Minibinder design against an NrdH-like glutaredoxin

The target is an NrdH-like glutaredoxin, with the sequence MAHFLKLMRSDREDLTYALHDDADPSEVERSLAEAGVEDVVRVPTRLKDQLRETALYVRIGRWDAWQVFSHDPEIPE

The starting minibinder is MTLAEGIKEVLKIGKIFPKSKAMHDAAFAQFDLADEQFEKNGKLSDEEIDLLMELHRFLDDNLLPEEEEQN

In silico complex, binder last:
Amino acid sequence: MAHFLKLMRSDREDLTYALHDDADPSEVERSLAEAGVEDVVRVPTRLKDQLRETALYVRIGRWDAWQVFSHDPEIPE
Amino acid sequence: MTLAEGIKEVLKIGKIFPKSKAMHDAAFAQFDLADEQFEKNGKLSDEEIDLLMELHRFLDDNLLPEEEEQN
């Protein structure tokens, strides 16, 4: 079961990033929900189909919405 | 060289050599520098954030095989 973060803004296409396997999706959601408009939240991410860690830095006020979701990798979109 | 300038240079050269291991390594070094700056200062500029997102997309679009040890 893989976890993803979707960032949504009305004037741009949605962006989706894979969460790092060690990231707790509940903690990511809590960090984003608790952040103020001017805050930046570091989200541990990974490259598509790789184990190597990256990071995503989210400035909360730049996005209209966000969603953490889970997806079965056996069902491509 | 600032973080922003470093990321821009990696993206510029990466367009020419998208599958270069050296460019891949340089890209990850930028994430390491960003991590250090964020841990130290608690913030990054909007430009730095945008460039890091662009860098992440570049890496996802140009994934290197993890078979480097076979060469």
């Amino acid at each position: 079961m893989a976890h993803f973060l979707k960032l949504m803004r009305s004037d741009r296409e949605d962006l989706t990033y894979a969460l790092h396997d060690d990231a707790d999706p509940s903690e990511v959601e809590r960090s984003l929900a608790e952040a103020g408009v001017e805050d930046v939240v570091r989200v541990p991410t990974r490259l598509k189909d790789q184990l190597r860690e990256t990071a995503l830095y989210v400035r909360i006020g730049r996005w209209d919405a966000w969603q953490v979701f889970s997806h079965d990798p056996e069902i491509p979109e | 060289m600032t973080l922003a300038e470093g990321i821009k240079e990696v993206l510029k050269i990466g367009k020419i050599f998208p599958k270069s291991k050296a460019m891949h390594d340089a890209a990850f070094a930028q994430f390491d520098l960003a991590d250090e700056q964020f841990e130290k200062n608690g913030k990054l500029s909007d430009e730095e954030i945008d460039l890091l997102m662009e860098l992440h997309r570049f890496l996802d679009d140009n994934l290197l095989p993890e078979e480097e040890e076979q060469n």

All structures and binding outcomes here are computed predictions, with no experimental measurements behind them.

In round 1, with the binder swaps Met53 to Glu and His56 to Ser applied, binding is predicted to be roughly maintained. Met53 lies against target Tyr17, Leu56 and Trp63, whereas Glu53 meets target Leu15 and forms a salt bridge with target Arg12. The small Ser56 gives up most of the histidine's contact with target Tyr17 and Thr45. The new charge pair may offset the lost packing. The starting design remains the current lead.

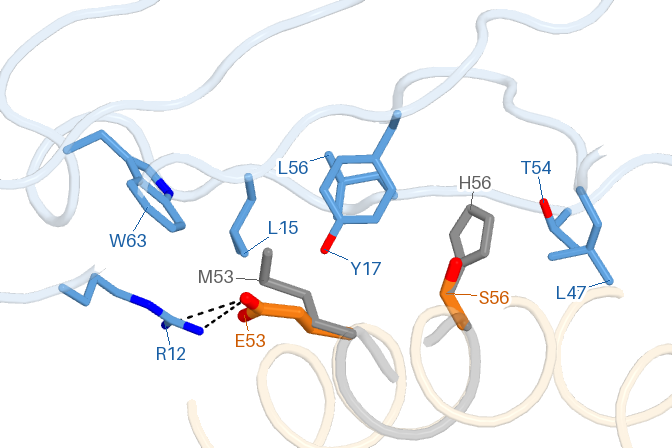
Met53 to Glu and His56 to Ser near target Arg12, Leu15, Tyr17 and Trp63, with old side chains gray, new ones orange and target residues blue. Here and below, any dashes link polar atoms that lie close in one sampled model; the discussion ignores those that don't recur across predictions.

On the matter of Arg57 to Ala in round 2, predicted binding is essentially unaffected. The binder's arginine only grazes target Leu15, and alanine makes no lasting contact, so this side chain seems to contribute little. The swap is not kept.

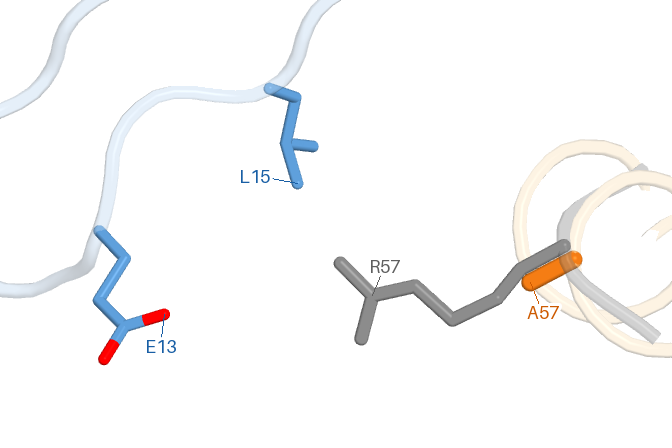
Arg57 to Ala, with target Glu13 and Leu15.

In the event of Phe28 to Ile in round 3, affinity is expected to stay about where it is. The phenylalanine, on the binder's second helix, touches target Leu47, Arg52 and Thr54, while isoleucine reaches only Arg52. A smaller hydrophobic group appears adequate, and the current lead stands.

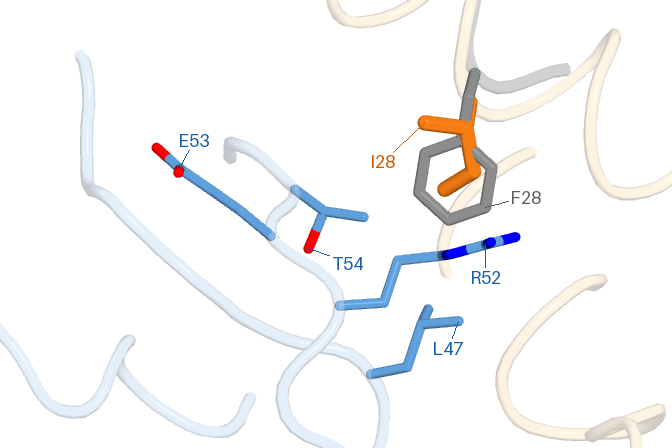
Phe28 to Ile, with target Leu47, Arg52 and Thr54.

Under Phe28 to Leu and Phe38 to Tyr in round 4, modelled binding is much the same. Leu28 only brushes the old ring's partners. Further along the helix, Phe38 rests against target Val40, Arg42 and Tyr57, and Tyr38 retains just Tyr57. Backbone hydrogen bonds are lost at target Tyr57 and Arg59 but gained at target Tyr17 and Arg46, so the changes may balance. Neither swap is kept.

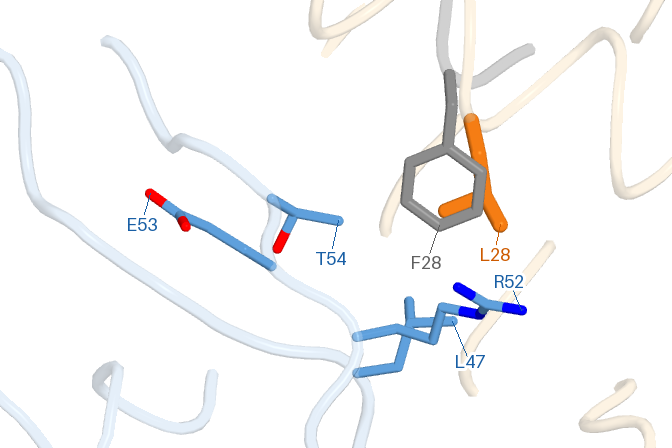
Phe28 to Leu, with target Leu47, Arg52 and Thr54.

In round 5, with Phe31 to Asp applied, predicted binding is reduced. Aspartate keeps the phenylalanine's contact with target Thr54 and adds a hydrogen bond to the backbone of target Ala55. That bond may not repay the loss of the ring and the cost of stripping water from a carboxylate. The binder keeps Phe31.

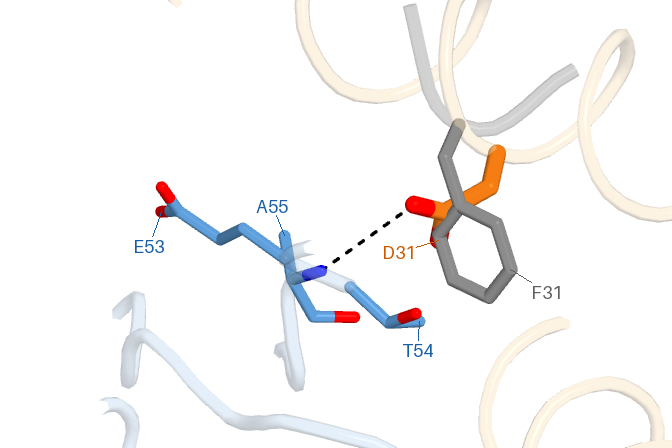
Phe31 to Asp, with target Glu53, Thr54 and Ala55.

As for His56 to Lys and Leu63 to Ile in round 6, computed binding hardly moves. Lys56 stays against target Tyr17 and makes hydrogen bonds to target Thr45 and Thr54. In the loop after the binder's third helix, Ile63 touches target Asp49 in place of Leu47, Lys48 and Gln50, and binder Ala34 and Met53 also lose some packing. Polar gains plausibly cancel these losses, and the current lead is unchanged.

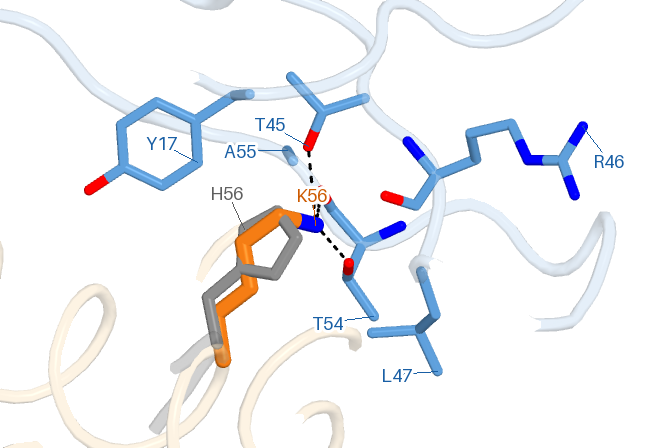
His56 to Lys, with target Tyr17, Thr45 and Thr54.

In the event of Phe28 to Glu and Ile49 to Arg in round 7, affinity is expected to decrease. Glu28 keeps only a glancing contact with target Arg52. Arg49 lies against target Val40, Tyr57 and Arg59 as isoleucine does, but brings positive charge close to target Arg59 and Arg62. Repulsion, the missing ring or both could be responsible. Both swaps are dropped.

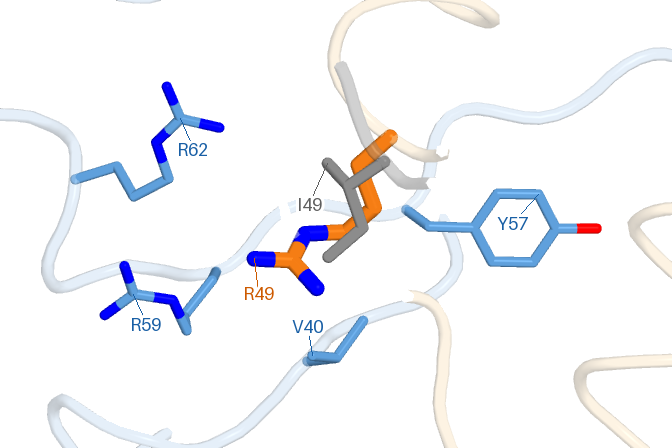
Ile49 to Arg, with target Val40, Tyr57, Arg59 and Arg62.

Under Phe28 to Tyr and Asp61 to Glu in round 8, predicted binding is better. Tyr28 keeps target Arg52 and Thr54 and exchanges Leu47 for Glu53, while binder Phe31 gains target Ala55. A ring with a polar tip may suit this charged target loop. Binder residue 61 has no stable contact in either form, which makes the tyrosine the likelier cause, although neither swap is tested alone. Both are carried forward in the new current lead.

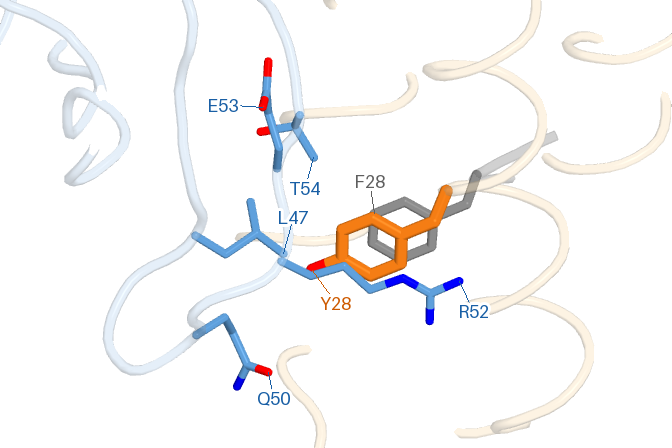
Phe28 to Tyr, with target Leu47, Arg52, Glu53 and Thr54.

In round 9, with Phe38 to Tyr and Asp46 to Asn applied, modelled binding is greatly reduced. Tyr38 makes a hydrogen bond to the backbone of target Val40 but leaves target Arg42. On the binder's third helix, Asn46 replaces a salt bridge to target Arg59 with a hydrogen bond. Since Tyr38 is tolerated in round 4, albeit in a different setting, suspicion falls mainly on the lost charge. The current lead stays.

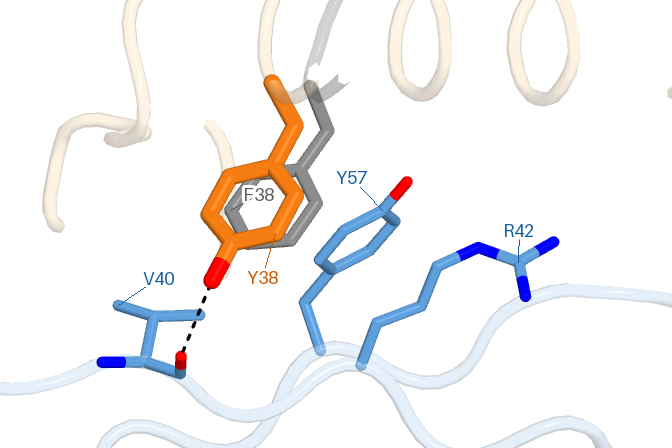
Phe38 to Tyr, with target Val40, Arg42 and Tyr57.

On the matter of Asp25 to Glu and Phe38 to Ala in round 10, predicted binding suffers. Glu25 preserves the salt bridge with target Arg52, but Ala38 loses target Val40 and Arg42 and scarcely reaches Tyr57. Uncovering that patch is the more likely cause, and the pair is set aside.

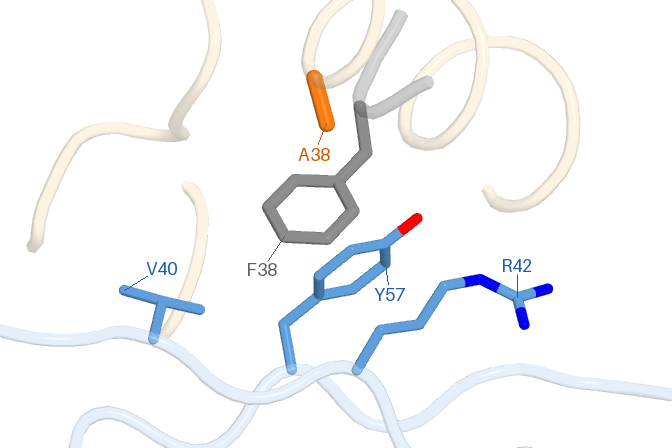
Phe38 to Ala, with target Val40, Arg42 and Tyr57.

In the event of Asp60 to Ser in round 11, affinity is expected to fall. The aspartate sits against target Leu47, which serine only skims. Besides that contact, a negative charge may be useful near a target loop that carries Arg46, Lys48 and Arg52. The binder keeps Asp60.

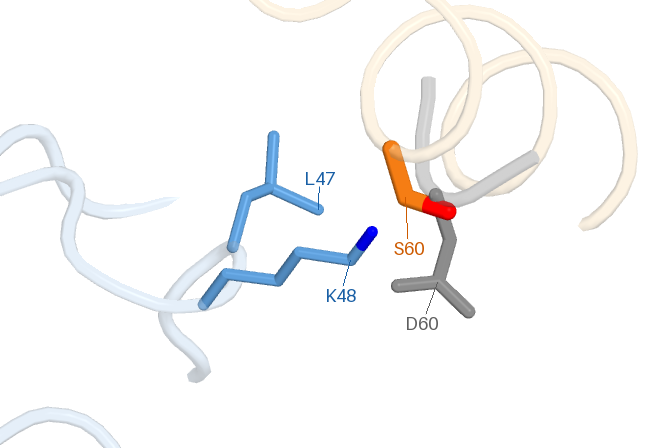
Asp60 to Ser, with target Leu47 and Lys48.

Under Asp25 to Arg and Asp46 to Ala in round 12, computed binding is far worse. Arg25 forfeits the salt bridge with target Arg52 and finds no other partner, while Ala46 loses the one with target Arg59 and most of its packing there. The shares cannot be separated, but the result suggests that these target arginines need acidic partners. Neither swap is kept.

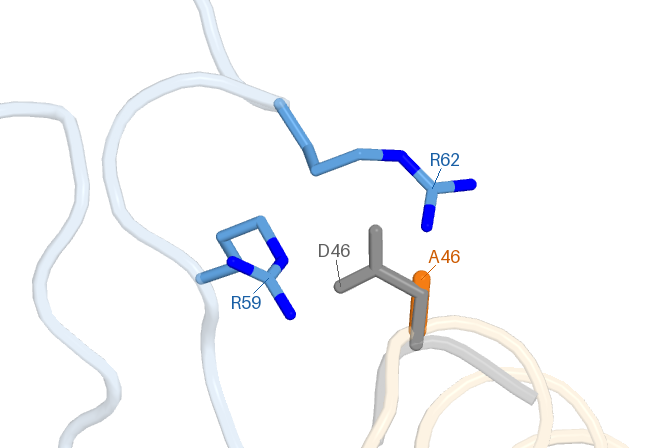
Asp46 to Ala, with target Arg59 and Arg62.

In round 13, with Tyr28 to Ile and His56 to Gly applied, binding is predicted to weaken. Ile28 holds target Arg52 but loses Glu53 and Thr54. Gly56 leaves target Tyr17, hardly meets target Leu47 and may loosen the helix. Ile28 and a small Ser56 are each tolerated in earlier rounds, so the drop could reflect giving back an advantage of tyrosine, the flexibility of glycine, or both. The current lead stands.

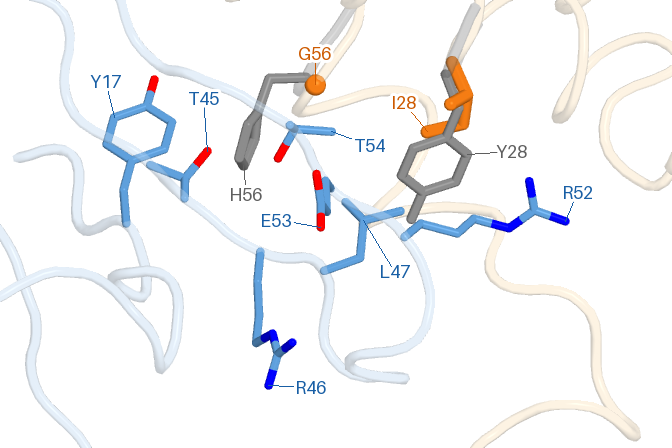
Tyr28 to Ile and His56 to Gly, with target Tyr17, Leu47, Arg52, Glu53 and Thr54.

As for Tyr28 to Arg and Leu52 to Gly in round 14, modelled binding suffers badly. Arg28 gains a hydrogen bond to target Gln50 but puts like charge beside target Arg52, whose salt bridge with binder Asp25 disappears. Gly52 removes the leucine's contact with target Tyr57 and is a poor helix former. Either swap could do harm, and both are dropped.

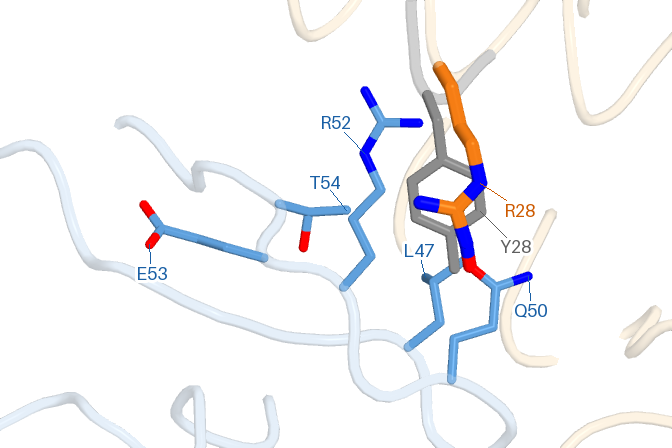
Tyr28 to Arg, with target Gln50, Arg52, Glu53 and Thr54.

In the event of Leu59 to Ile in round 15, affinity is expected to drop sharply. Both side chains touch target Leu47, so the local contacts do not explain the loss. Binder Lys21 now sits near the like-charged target Arg52, which may point to a shift in the fit caused by the different side-chain shape. The binder keeps Leu59.

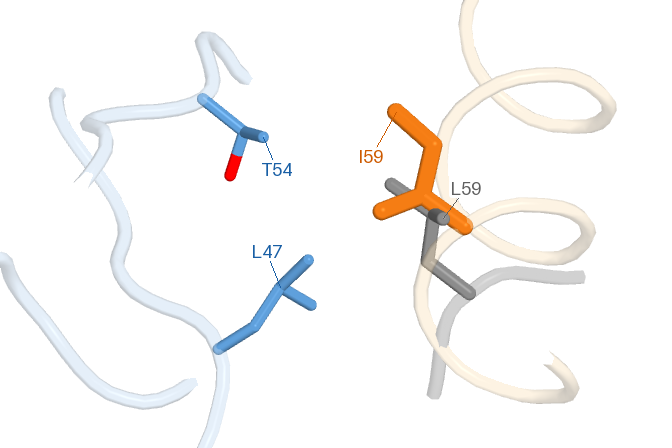
Leu59 to Ile, with target Leu47 and Thr54.

Under Asp35 to Asn and Asp46 to Glu in round 16, predicted binding is about the same. Asn35 trades a salt bridge with target Arg42 for a hydrogen bond and packing. The longer Glu46 keeps the salt bridge to target Arg59 and adds one to target Arg62. The swaps may offset each other or both be harmless, and either reading fits a preference for an acid at binder position 46. The current lead is unchanged.

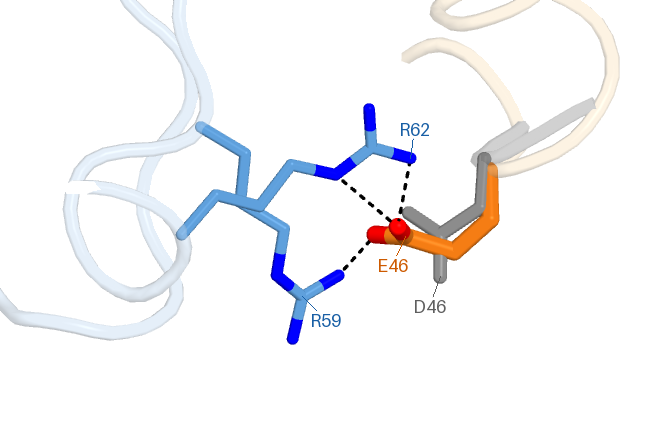
Asp46 to Glu, with target Arg59 and Arg62.

In round 17, with Phe31 to Tyr applied, predicted binding is enhanced. Tyrosine lies against target Thr54 and Ala55 just as phenylalanine does, so the contacts offer no clear reason. Its hydroxyl may suit a partly exposed site while the ring preserves the bulk that aspartate lacks. The swap is carried forward into the current lead.

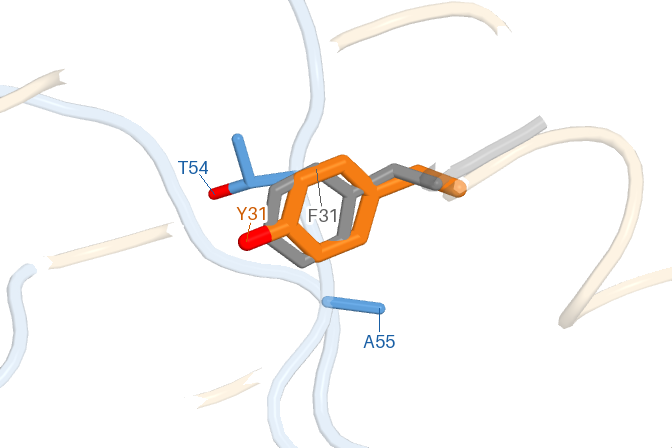
Phe31 to Tyr, with target Thr54 and Ala55.

On the matter of Leu59 to Met and Glu66 to Pro in round 18, computed binding suffers heavily. Met59 still touches target Leu47. Glu66, in the binder's tail, lies along target Gln50, Leu51 and Arg52 and makes hydrogen bonds to the backbone there, all of which proline loses. That loss is a plausible cause, but binder position 59 is sensitive even when its contact persists, so methionine may share the blame. Neither swap is kept.

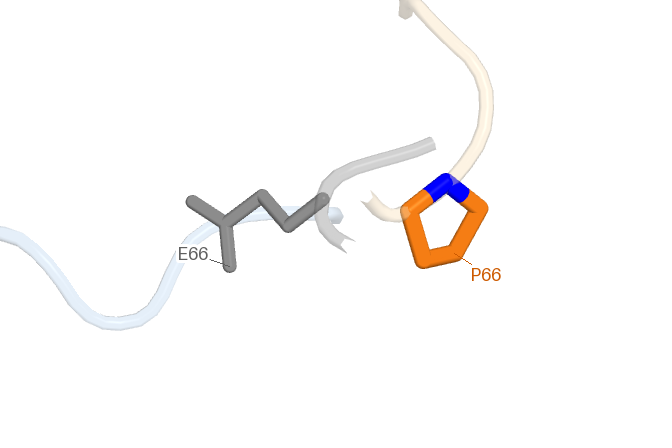
Glu66 to Pro, with the old binder laid onto the new pose and no target residue near enough to draw.

The best design overall comes from round 17 and carries Phe28 to Tyr, Phe31 to Tyr and Asp61 to Glu. It is predicted to bind far better than the starting design, and its interface is modelled with confidence.

Its sequence is MTLAEGIKEVLKIGKIFPKSKAMHDAAYAQYDLADEQFEKNGKLSDEEIDLLMELHRFLDENLLPEEEEQN

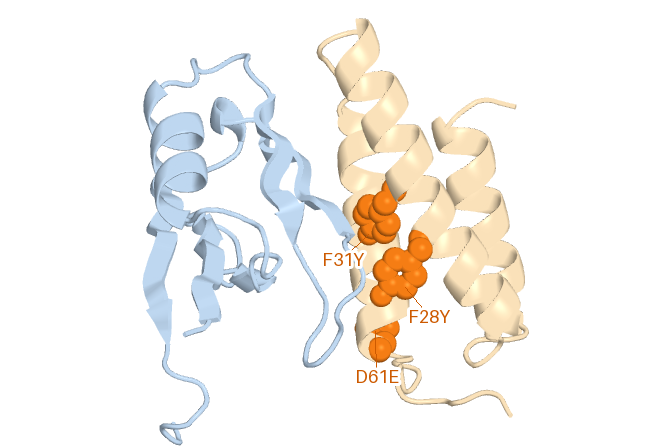
The whole final complex, with the target pale blue, the binder pale orange and the side chains that differ from the start as orange spheres.

The predictions favor a binder that meets this target's arginines with acids. Binder Asp25, Asp35, Asp46 and Asp50 pair with target Arg52, Arg42, Arg59 and Arg62, respectively. The case is strongest at position 46, where Asp or Glu serves and both designs with a neutral residue fare far worse, though each carries another swap. Asn is tolerated at 35 alongside Glu46. Designs with arginine at binder position 25, 28 or 49 all lose ground, again in paired swaps.

They also favor aromatic rings along the binder's second helix: tyrosine at 31, probably tyrosine at 28, and a ring at 38 over target Val40 and Tyr57. On the third helix, the best model keeps hydrophobic Ile49 and Leu52 against target Tyr57, and Leu59 and Asp60 against target Leu47, while Glu66 in the tail holds the target loop from Gln50 to Arg52. Binder positions 53, 56, 57 and 63 appear more forgiving. The changes to avoid are Asp at 31, Ser at 60 and even the modest step to Ile at 59, and, less certainly, Ala at 38, Gly within the third helix, Met at 59 and Pro at 66.